Side-chain replacements in a minibinder against acylphosphatase

The site on this acylphosphatase from Actinomycetes posed a mixed chemical problem. A helix presented tryptophans among arginines and glutamates, next to glycine-containing loops with exposed backbone. A binder had to accommodate aromatic rings, charges and hydrogen-bonding groups side by side.

Target sequence: MGRGATQGPGQGDRPGPRTSAAARVRGRVQGVGFRWWFRSELERRGLTGTATNLADGSVEVTLAGAADAVADLLAALHGPDAPGRVDAVDPLPPPPSER

Starting minibinder, 91 residues: SFNYREYLPPGESREELLRKLRRLLRRLREARERGELTRRAVYEIVREQGASSVFPAIGEAQDAVVDGKAGLEEIIRAAERAIEEVERQPR

A model of the two together, with the target as the first chain:
């Protein structure tokens, strides 16, 4: 039996495909509210994850949940709503507990 | 100290930043008076004021709260300090 139905907001609340990701965010991203923003965006988007300041001035982020929500938040790191100045987002291996 | 010129979005002025910070401070004080000064409420108030310019103005206080080194009252104090710093800097 095929699965042809599109999963969208407000229609049939079955979860879509799930994924996880991790990245190192470089730039002027410490002391500017970035971690609070990222953690609040996780909550608002129904994702789980972390944001941790690293000694080199970067922030390590992890996130897990619906694949489209993960992709959207990763894209938002480059967008105008992310506090500070993001110069680069370097992919890292995802956390061990996620597929 | 905070240098507001580093964080102004294109087309935003010193006066617009001051309006956002003053509105932020007013709304935070109102939430405190209602006993509603929570992490979620503070974030939503900050976000509604134009997060890209307001978040850096109070960014050190936000990091201190995230690290458990300060309570939410520090966000109010940070907004007060940010307004004073912007008012002191030349246009």
């Amino acid at each position: 039996m095929g699965r042809g139905a599109t999963q969208g907001p407000g229609q049939g609340d079955r979860p879509g495909p799930r994924t996880s990701a991790a990245a190192r965010v470089r730039g002027r991203v410490q002391g500017v509210g970035f971690r609070w923003w990222f953690r609040s965006e996780l909550e608002r988007r129904g994702l789980t994850g972390t944001a941790t300041n690293l000694a080199d001035g970067s922030v390590e982020v992890t996130l897990a949940g619906a694949a489209d929500a993960v992709a959207d938040l990763l894209a938002a790191l480059h967008g105008p709503d992310a506090p500070g100045r993001v110069d680069a987002v370097d992919p890292l291996p995802p956390p061990p507990s996620e597929r | 100290s905070f240098n507001y010129r580093e964080y102004l979005p294109p087309g935003e002025s010193r006066e617009e930043l001051l309006r956002k910070l003053r509105r932020l401070l007013r709304r935070l004080r109102e939430a405190r008076e209602r006993g509603e000064l929570t992490r979620r409420a503070v974030y939503e108030i900050v976000r509604e004021q134009g997060a890209s310019s307001v978040f850096p103005a109070i960014g050190e206080a936000q990091d201190a709260v995230v690290d458990g080194k300060a309570g939410l009252e520090e966000i109010i104090r940070a907004a007060e300090r940010a307004i004073e710093e912007v008012e002191r800097q030349p246009r």

All structures and changes in binding described here were computed, not measured. A script chose the replacements and made them in the best binder so far, called the reference.

The first design changed glutamate 6 to leucine, arginine 39 to glutamate and glutamine 62 to leucine, and predicted binding improved. In the binder's third helix, Leu62 lay against target Gly33 and Trp36 as glutamine had, but offered the ring a nonpolar surface. In the second helix, Glu39 removed a positive charge from beside the target's own Arg39. Loop position 6 only grazed target Arg28 before and after. Better packing and less repulsion were both plausible causes, and all three replacements entered the reference.

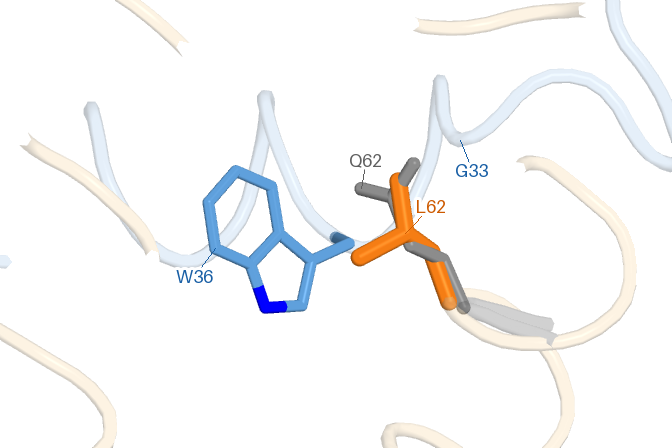
Glutamine 62 to leucine beside target Gly33 and Trp36, with the old side chain gray, the new one orange and target residues blue. Here and below, any dashes link polar atoms that lie close in one sampled model; the text goes by what most predictions agree on, which may be fewer bonds.

The design with aspartate 67 to isoleucine showed essentially no change in predicted affinity. This third-helix position gave up its salt bridge to target Arg35, while binder Leu6, Tyr7 and Tyr43 picked up packing elsewhere. The bridge therefore seemed dispensable, or at least possible to offset. The reference kept Asp67.

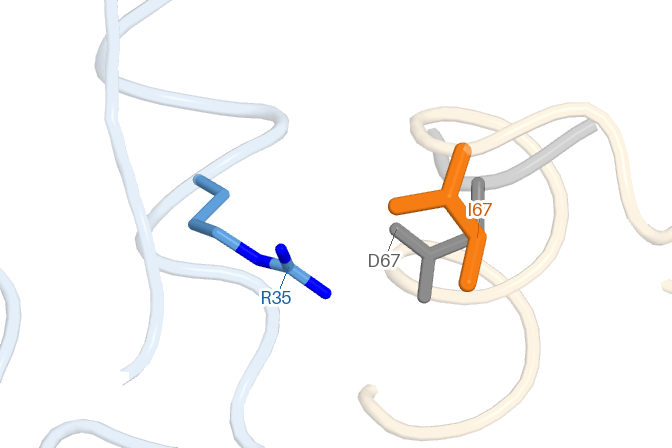
Aspartate 67 to isoleucine beside target Arg35.

Changing arginine 47 to tyrosine and valine 66 to threonine neither helped nor hurt modelled binding. In the second helix, Arg47 had sat near the like charge of target Arg44, whereas Tyr47 packed against and hydrogen-bonded to target Glu41 and Arg44. In the third helix, the more polar Thr66 stayed against target Arg35 and Arg39 but lost Trp36. A gain and a loss may have cancelled, and neither replacement was kept.

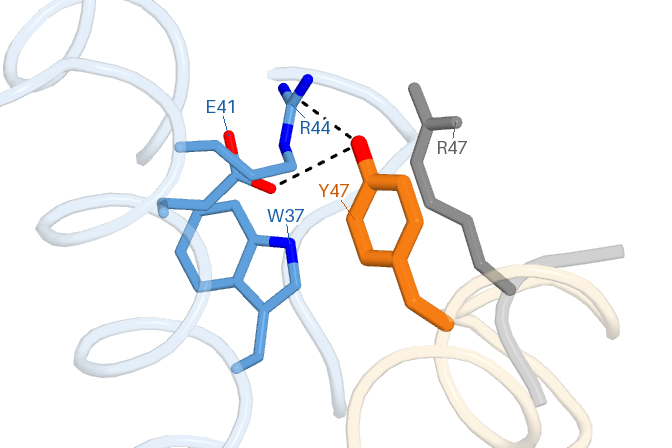
Arginine 47 to tyrosine among target Trp37, Glu41 and Arg44.

When glutamate 39 to aspartate and aspartate 67 to asparagine were introduced, the predicted complex was far weaker. Binder Glu39 had only brushed target Trp36, and Asp67 had paired with target Arg35. The new design could not be placed reliably on the target. The old contacts did not explain so large a loss, especially as isoleucine had been tolerated at position 67.

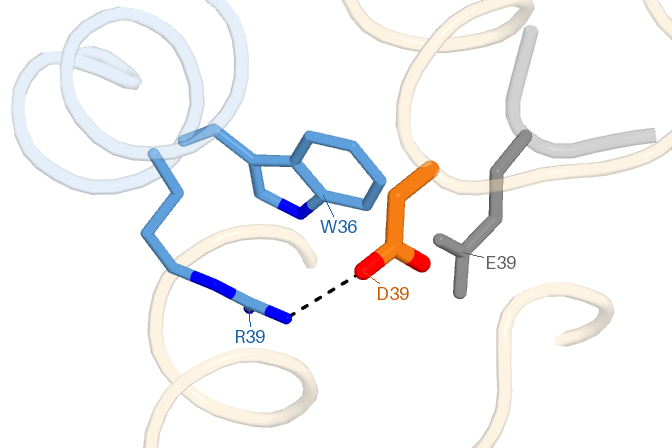
Glutamate 39 to aspartate near target Trp36 and Arg39.

Against the reference, the design combining alanine 51 to tyrosine, aspartate 63 to glycine and aspartate 67 to serine lost heavily on predicted affinity. No dependable bound structure emerged. In the reference, loop residue Ala51 touched target Asp81, both aspartates paired with target Arg35, and Asp63 also hydrogen-bonded to the backbone of target Gly31. Stripping the carboxylates from around that arginine was a plausible cause, although a bulky tyrosine or a helix-loosening glycine could have contributed.

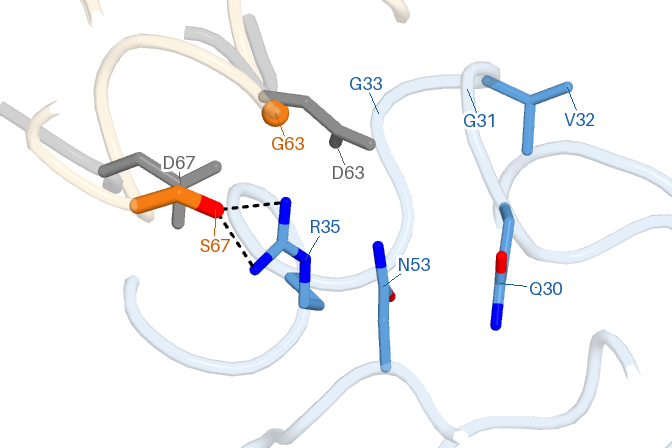
Aspartate 63 to glycine and aspartate 67 to serine, with target Gln30 through Gly33, Arg35 and Asn53.

With leucine 62 to lysine, the modelled association deteriorated sharply. Lysine still reached target Gly33 and Trp36, but binder Tyr43 came away from Trp36, and binder Phe55 from both Trp36 and Trp37. A charge in this nonpolar cluster was probably costly to bury and disturbed the neighbouring rings.

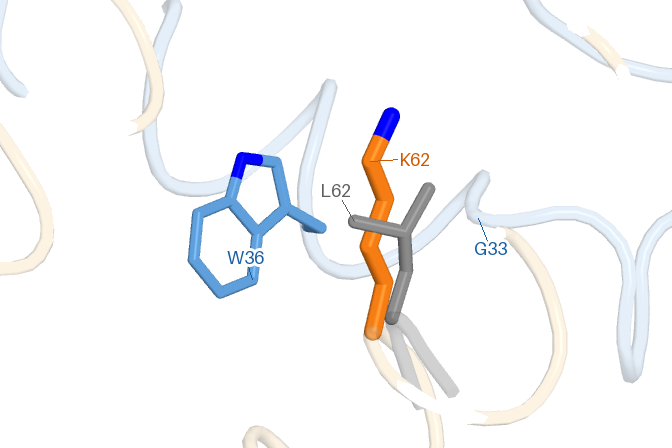
Leucine 62 to lysine beside target Gly33 and Trp36.

Predicted binding improved after serine 52 to lysine and valine 66 to isoleucine. Loop residue Ser52 had made no lasting contact, whereas the longer Lys52 hydrogen-bonded to the backbone of target Ala82 and Gly84. Ile66 kept valine's contacts with target Arg35, Trp36 and Arg39 while supplying more hydrocarbon. Binder Asp63 also gained a hydrogen bond to target Asn53, and binder Glu60 settled against target Gly31. Either replacement could have been responsible, and both were carried forward.

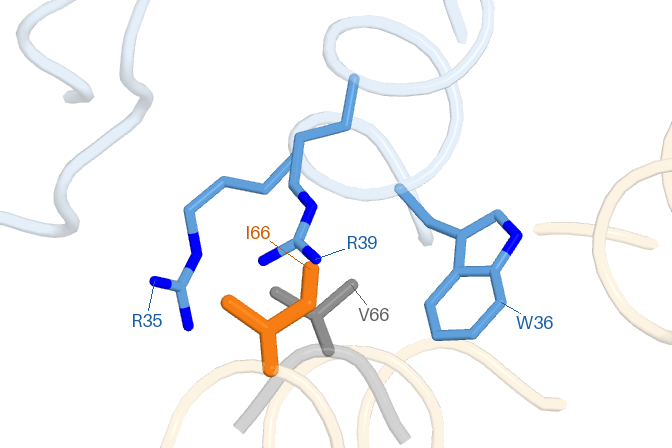
Valine 66 to isoleucine beside target Arg35, Trp36 and Arg39.

The design with tyrosine 7 to lysine and arginine 40 to tyrosine showed a loss in computed affinity. From its loop, Tyr7 had hydrogen-bonded to target Arg28 and rested on Arg28 and Val32. Lys7 found no stable partner, perhaps because it lacked the ring and shared the arginine's charge. In the second helix, Tyr40 met target Ser40, where Arg40 had only skimmed target Glu43, but this apparently did not compensate.

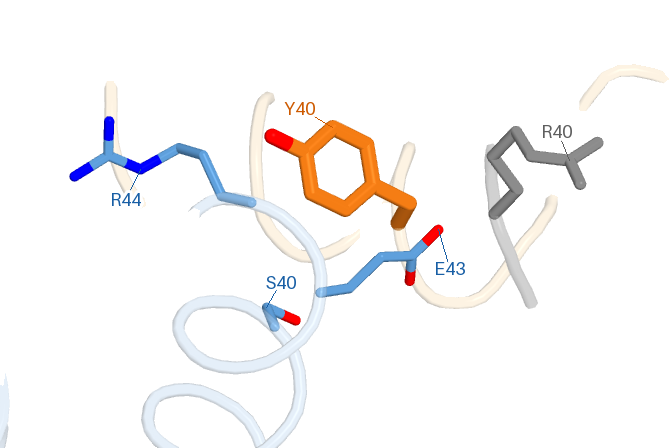
Arginine 40 to tyrosine near target Ser40, Glu43 and Arg44.

Leucine 62 to alanine, evaluated alone, hurt predicted binding. Alanine still touched target Trp36, but binder Phe55 and Glu60 lost their packing against target Gly33 and Gly31, respectively. A methyl group probably filled too little space, suggesting that size mattered here as well as nonpolar character.

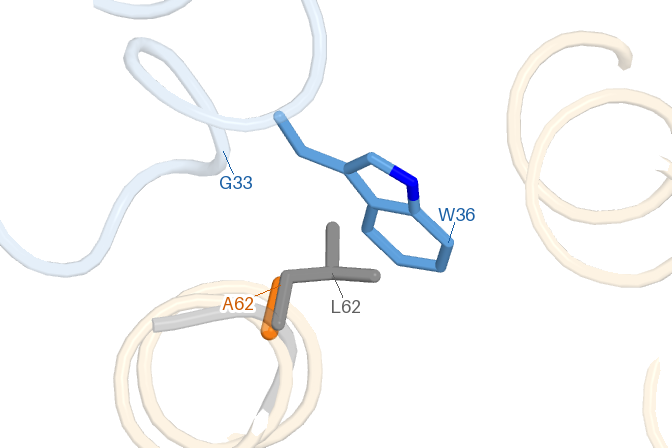
Leucine 62 to alanine beside target Gly33 and Trp36.

When valine 65 to isoleucine and isoleucine 66 to glutamate were introduced in the third helix, the modelled complex was much weaker. Position 65 remained on target Trp36, and Glu66 kept the old contacts and added a salt bridge to target Arg39. However, binder Phe55 slipped off target Gly33 and Trp37, and binder Tyr7 no longer lay against target Arg28. A carboxylate beside the tryptophan, or crowding by Ile65, may have outweighed the new bridge.

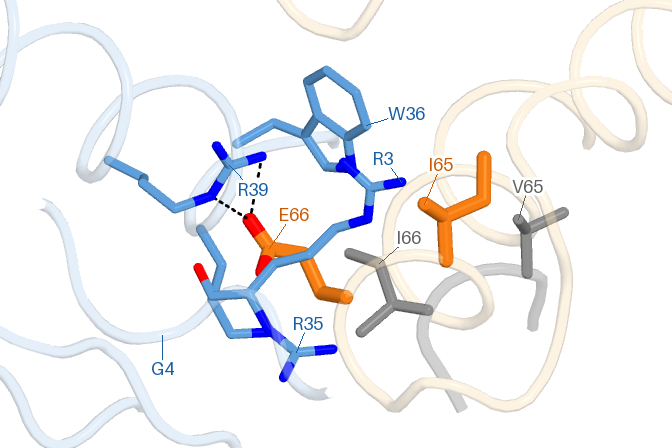
Valine 65 to isoleucine and isoleucine 66 to glutamate, with target residues including Arg35, Trp36 and Arg39.

The design carrying tyrosine 7 to methionine and aspartate 63 to asparagine fell far behind the reference in predicted affinity. Met7 did not maintain tyrosine's hold on target Arg28 and Val32. Asn63, similar to aspartate in shape but neutral, made only glancing contact with target Gly31, Arg35 and Asn53, and the backbone hydrogen bond between binder Glu60 and target Gly31 disappeared. The charge may have organized this polar network, though its loss could not be separated from that of Tyr7.

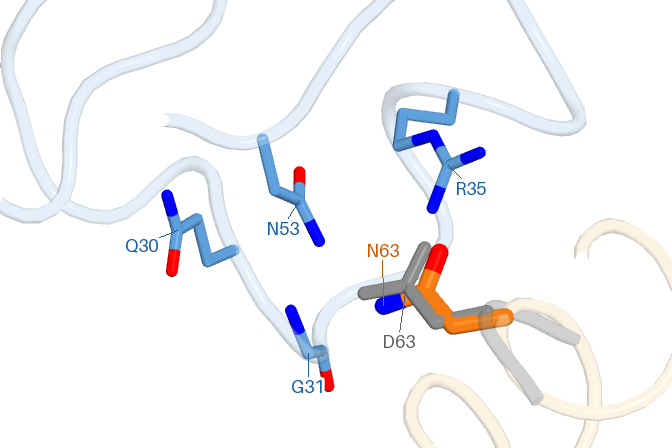
Aspartate 63 to asparagine among target Gln30, Gly31, Arg35 and Asn53.

With tyrosine 43 to methionine, the computed association improved. This second-helix position kept its contact with target Ser40 and gave up Trp36. Nearby, binder Arg47 gained hydrogen bonds to the side chain and backbone of target Ser40 and a salt bridge to target Glu43. The slimmer, flexible methionine may have made room for that arginine to settle. Met43 joined the reference.

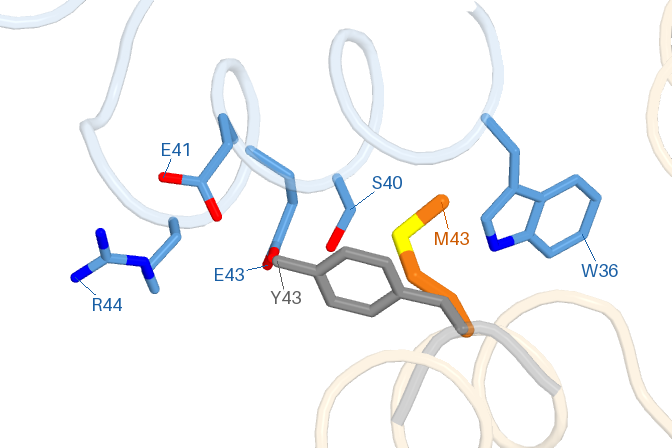
Tyrosine 43 to methionine with target Trp36, Ser40, Glu41, Glu43 and Arg44.

Predicted binding was about the same after phenylalanine 55 to tyrosine. Either ring, projecting from the third helix, lay against target Gly33, Trp37 and Pro83. The added hydroxyl found no hydrogen-bonding partner on the target, and Phe55 was retained.

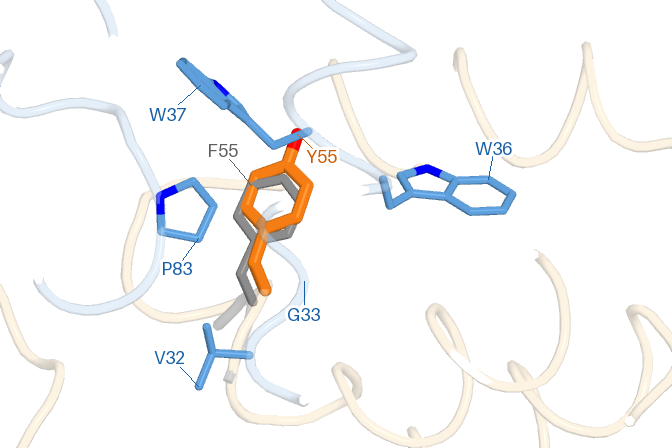
Phenylalanine 55 to tyrosine among target Val32, Gly33, Trp36, Trp37 and Pro83.

The design with phenylalanine 55 to proline showed a large loss in modelled affinity. Proline kept none of the ring's contacts with target Gly33, Trp37 and Pro83. Binder Tyr7 also lost its packing against target Arg28 and Val32, and binder Pro56 left Val32. Removing the aromatic surface probably mattered, and proline may also have distorted the helix.

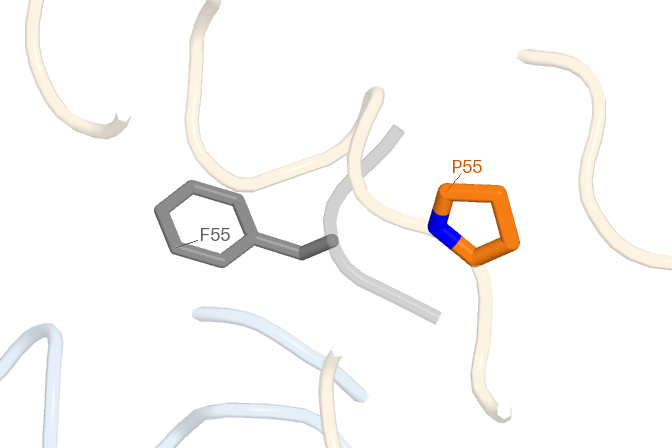
Phenylalanine 55 to proline, with the old binder laid onto the new pose.

Methionine 43 to leucine together with aspartate 67 to glutamate hurt predicted binding badly. Leu43 touched target Trp36 as well as Ser40, and Glu67 preserved the salt bridge to target Arg35 while also packing against it. Binder Arg47 lost its hydrogen bond to the backbone of target Ser40, but these modest shifts did not account for the size of the drop.

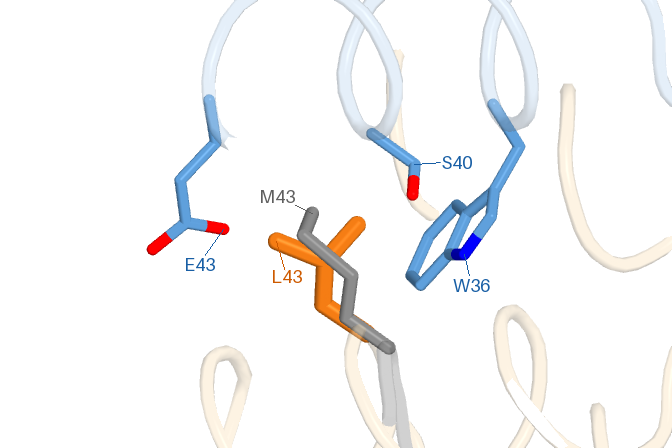
Methionine 43 to leucine near target Trp36, Ser40 and Glu43.

When proline 56 to leucine and leucine 62 to valine were introduced, the computed complex was far weaker. These third-helix positions kept their respective target partners, Val32 and Trp36. Elsewhere, binder Tyr7 left target Val32, and binder Arg47 lost its bonds to target Glu43 and the Ser40 backbone. A shorter residue at 62 may have underfilled the space, as alanine seemed to, or the replacement at 56 may have shifted the helix.

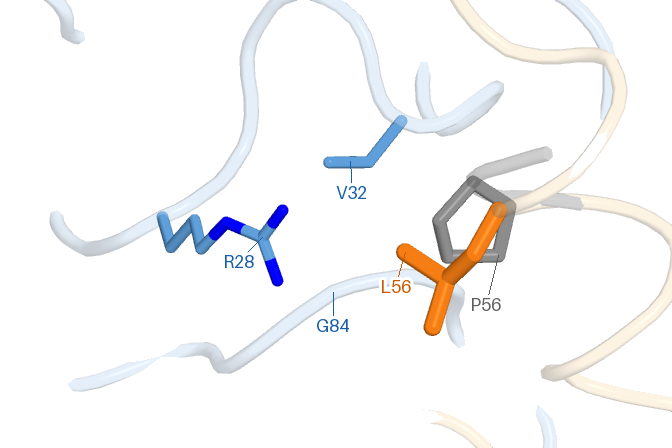
Proline 56 to leucine near target Arg28, Val32 and Gly84.

Against the reference, the design with lysine 52 to tyrosine, phenylalanine 55 to serine and aspartate 63 to tryptophan lost by a wide margin on predicted affinity. Its placement was too uncertain to assign contacts. It lacked the amine that had reached target Ala82 and Gly84, the ring that had covered target Trp37, and the carboxylate that had paired with target Arg35. Any of these losses could have contributed.

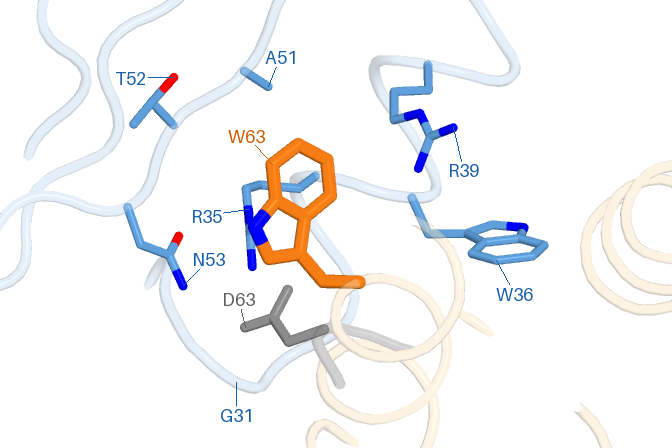
Aspartate 63 to tryptophan, laid onto the earlier design's pose, with target residues including Gly31, Arg35, Trp36 and Asn53.

The best design overall was the one that introduced Met43, which also carried Leu6, Glu39, Lys52, Leu62 and Ile66. Its predicted binding was far better than that of the start, and its interface was modelled with confidence.

Final sequence: SFNYRLYLPPGESREELLRKLRRLLRRLREARERGELTERAVMEIVREQGAKSVFPAIGEALDAVIDGKAGLEEIIRAAERAIEEVERQPR

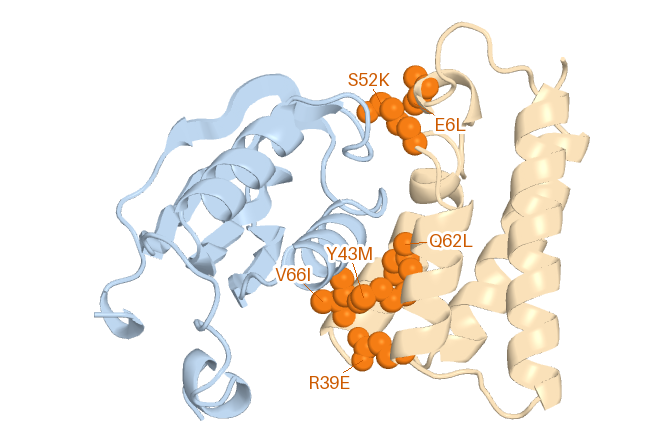
The whole final complex, with the target pale blue, the binder pale orange and side chains that differ from the start as orange spheres.

Taken together, the predictions favored a nonpolar surface around target Trp36, supplied by binder Val42, Leu62, Val65, Ile66 and Ile75, with leucine the best of the residues tried at 62. They favored phenylalanine or tyrosine at binder position 55, against target Gly33, Trp37 and Pro83, and methionine at 43, beside an Arg47 able to reach target Ser40 and Glu43. Less directly, combined replacements supported binder Asp63 at target Gly31, Arg35 and Asn53, binder Tyr7 on target Arg28 and Val32, binder Lys52 at the backbone of target Ala82 and Gly84, and binder Glu39, which paired with target Arg39 in the final model. They argued against lysine or a small side chain at 62, against losing the ring at 55 and, less certainly, against removing Tyr7 or Asp63 or placing a carboxylate at 66. An added salt bridge or hydrogen bond did not ensure better predicted binding when packing against the target's tryptophans was lost along with it.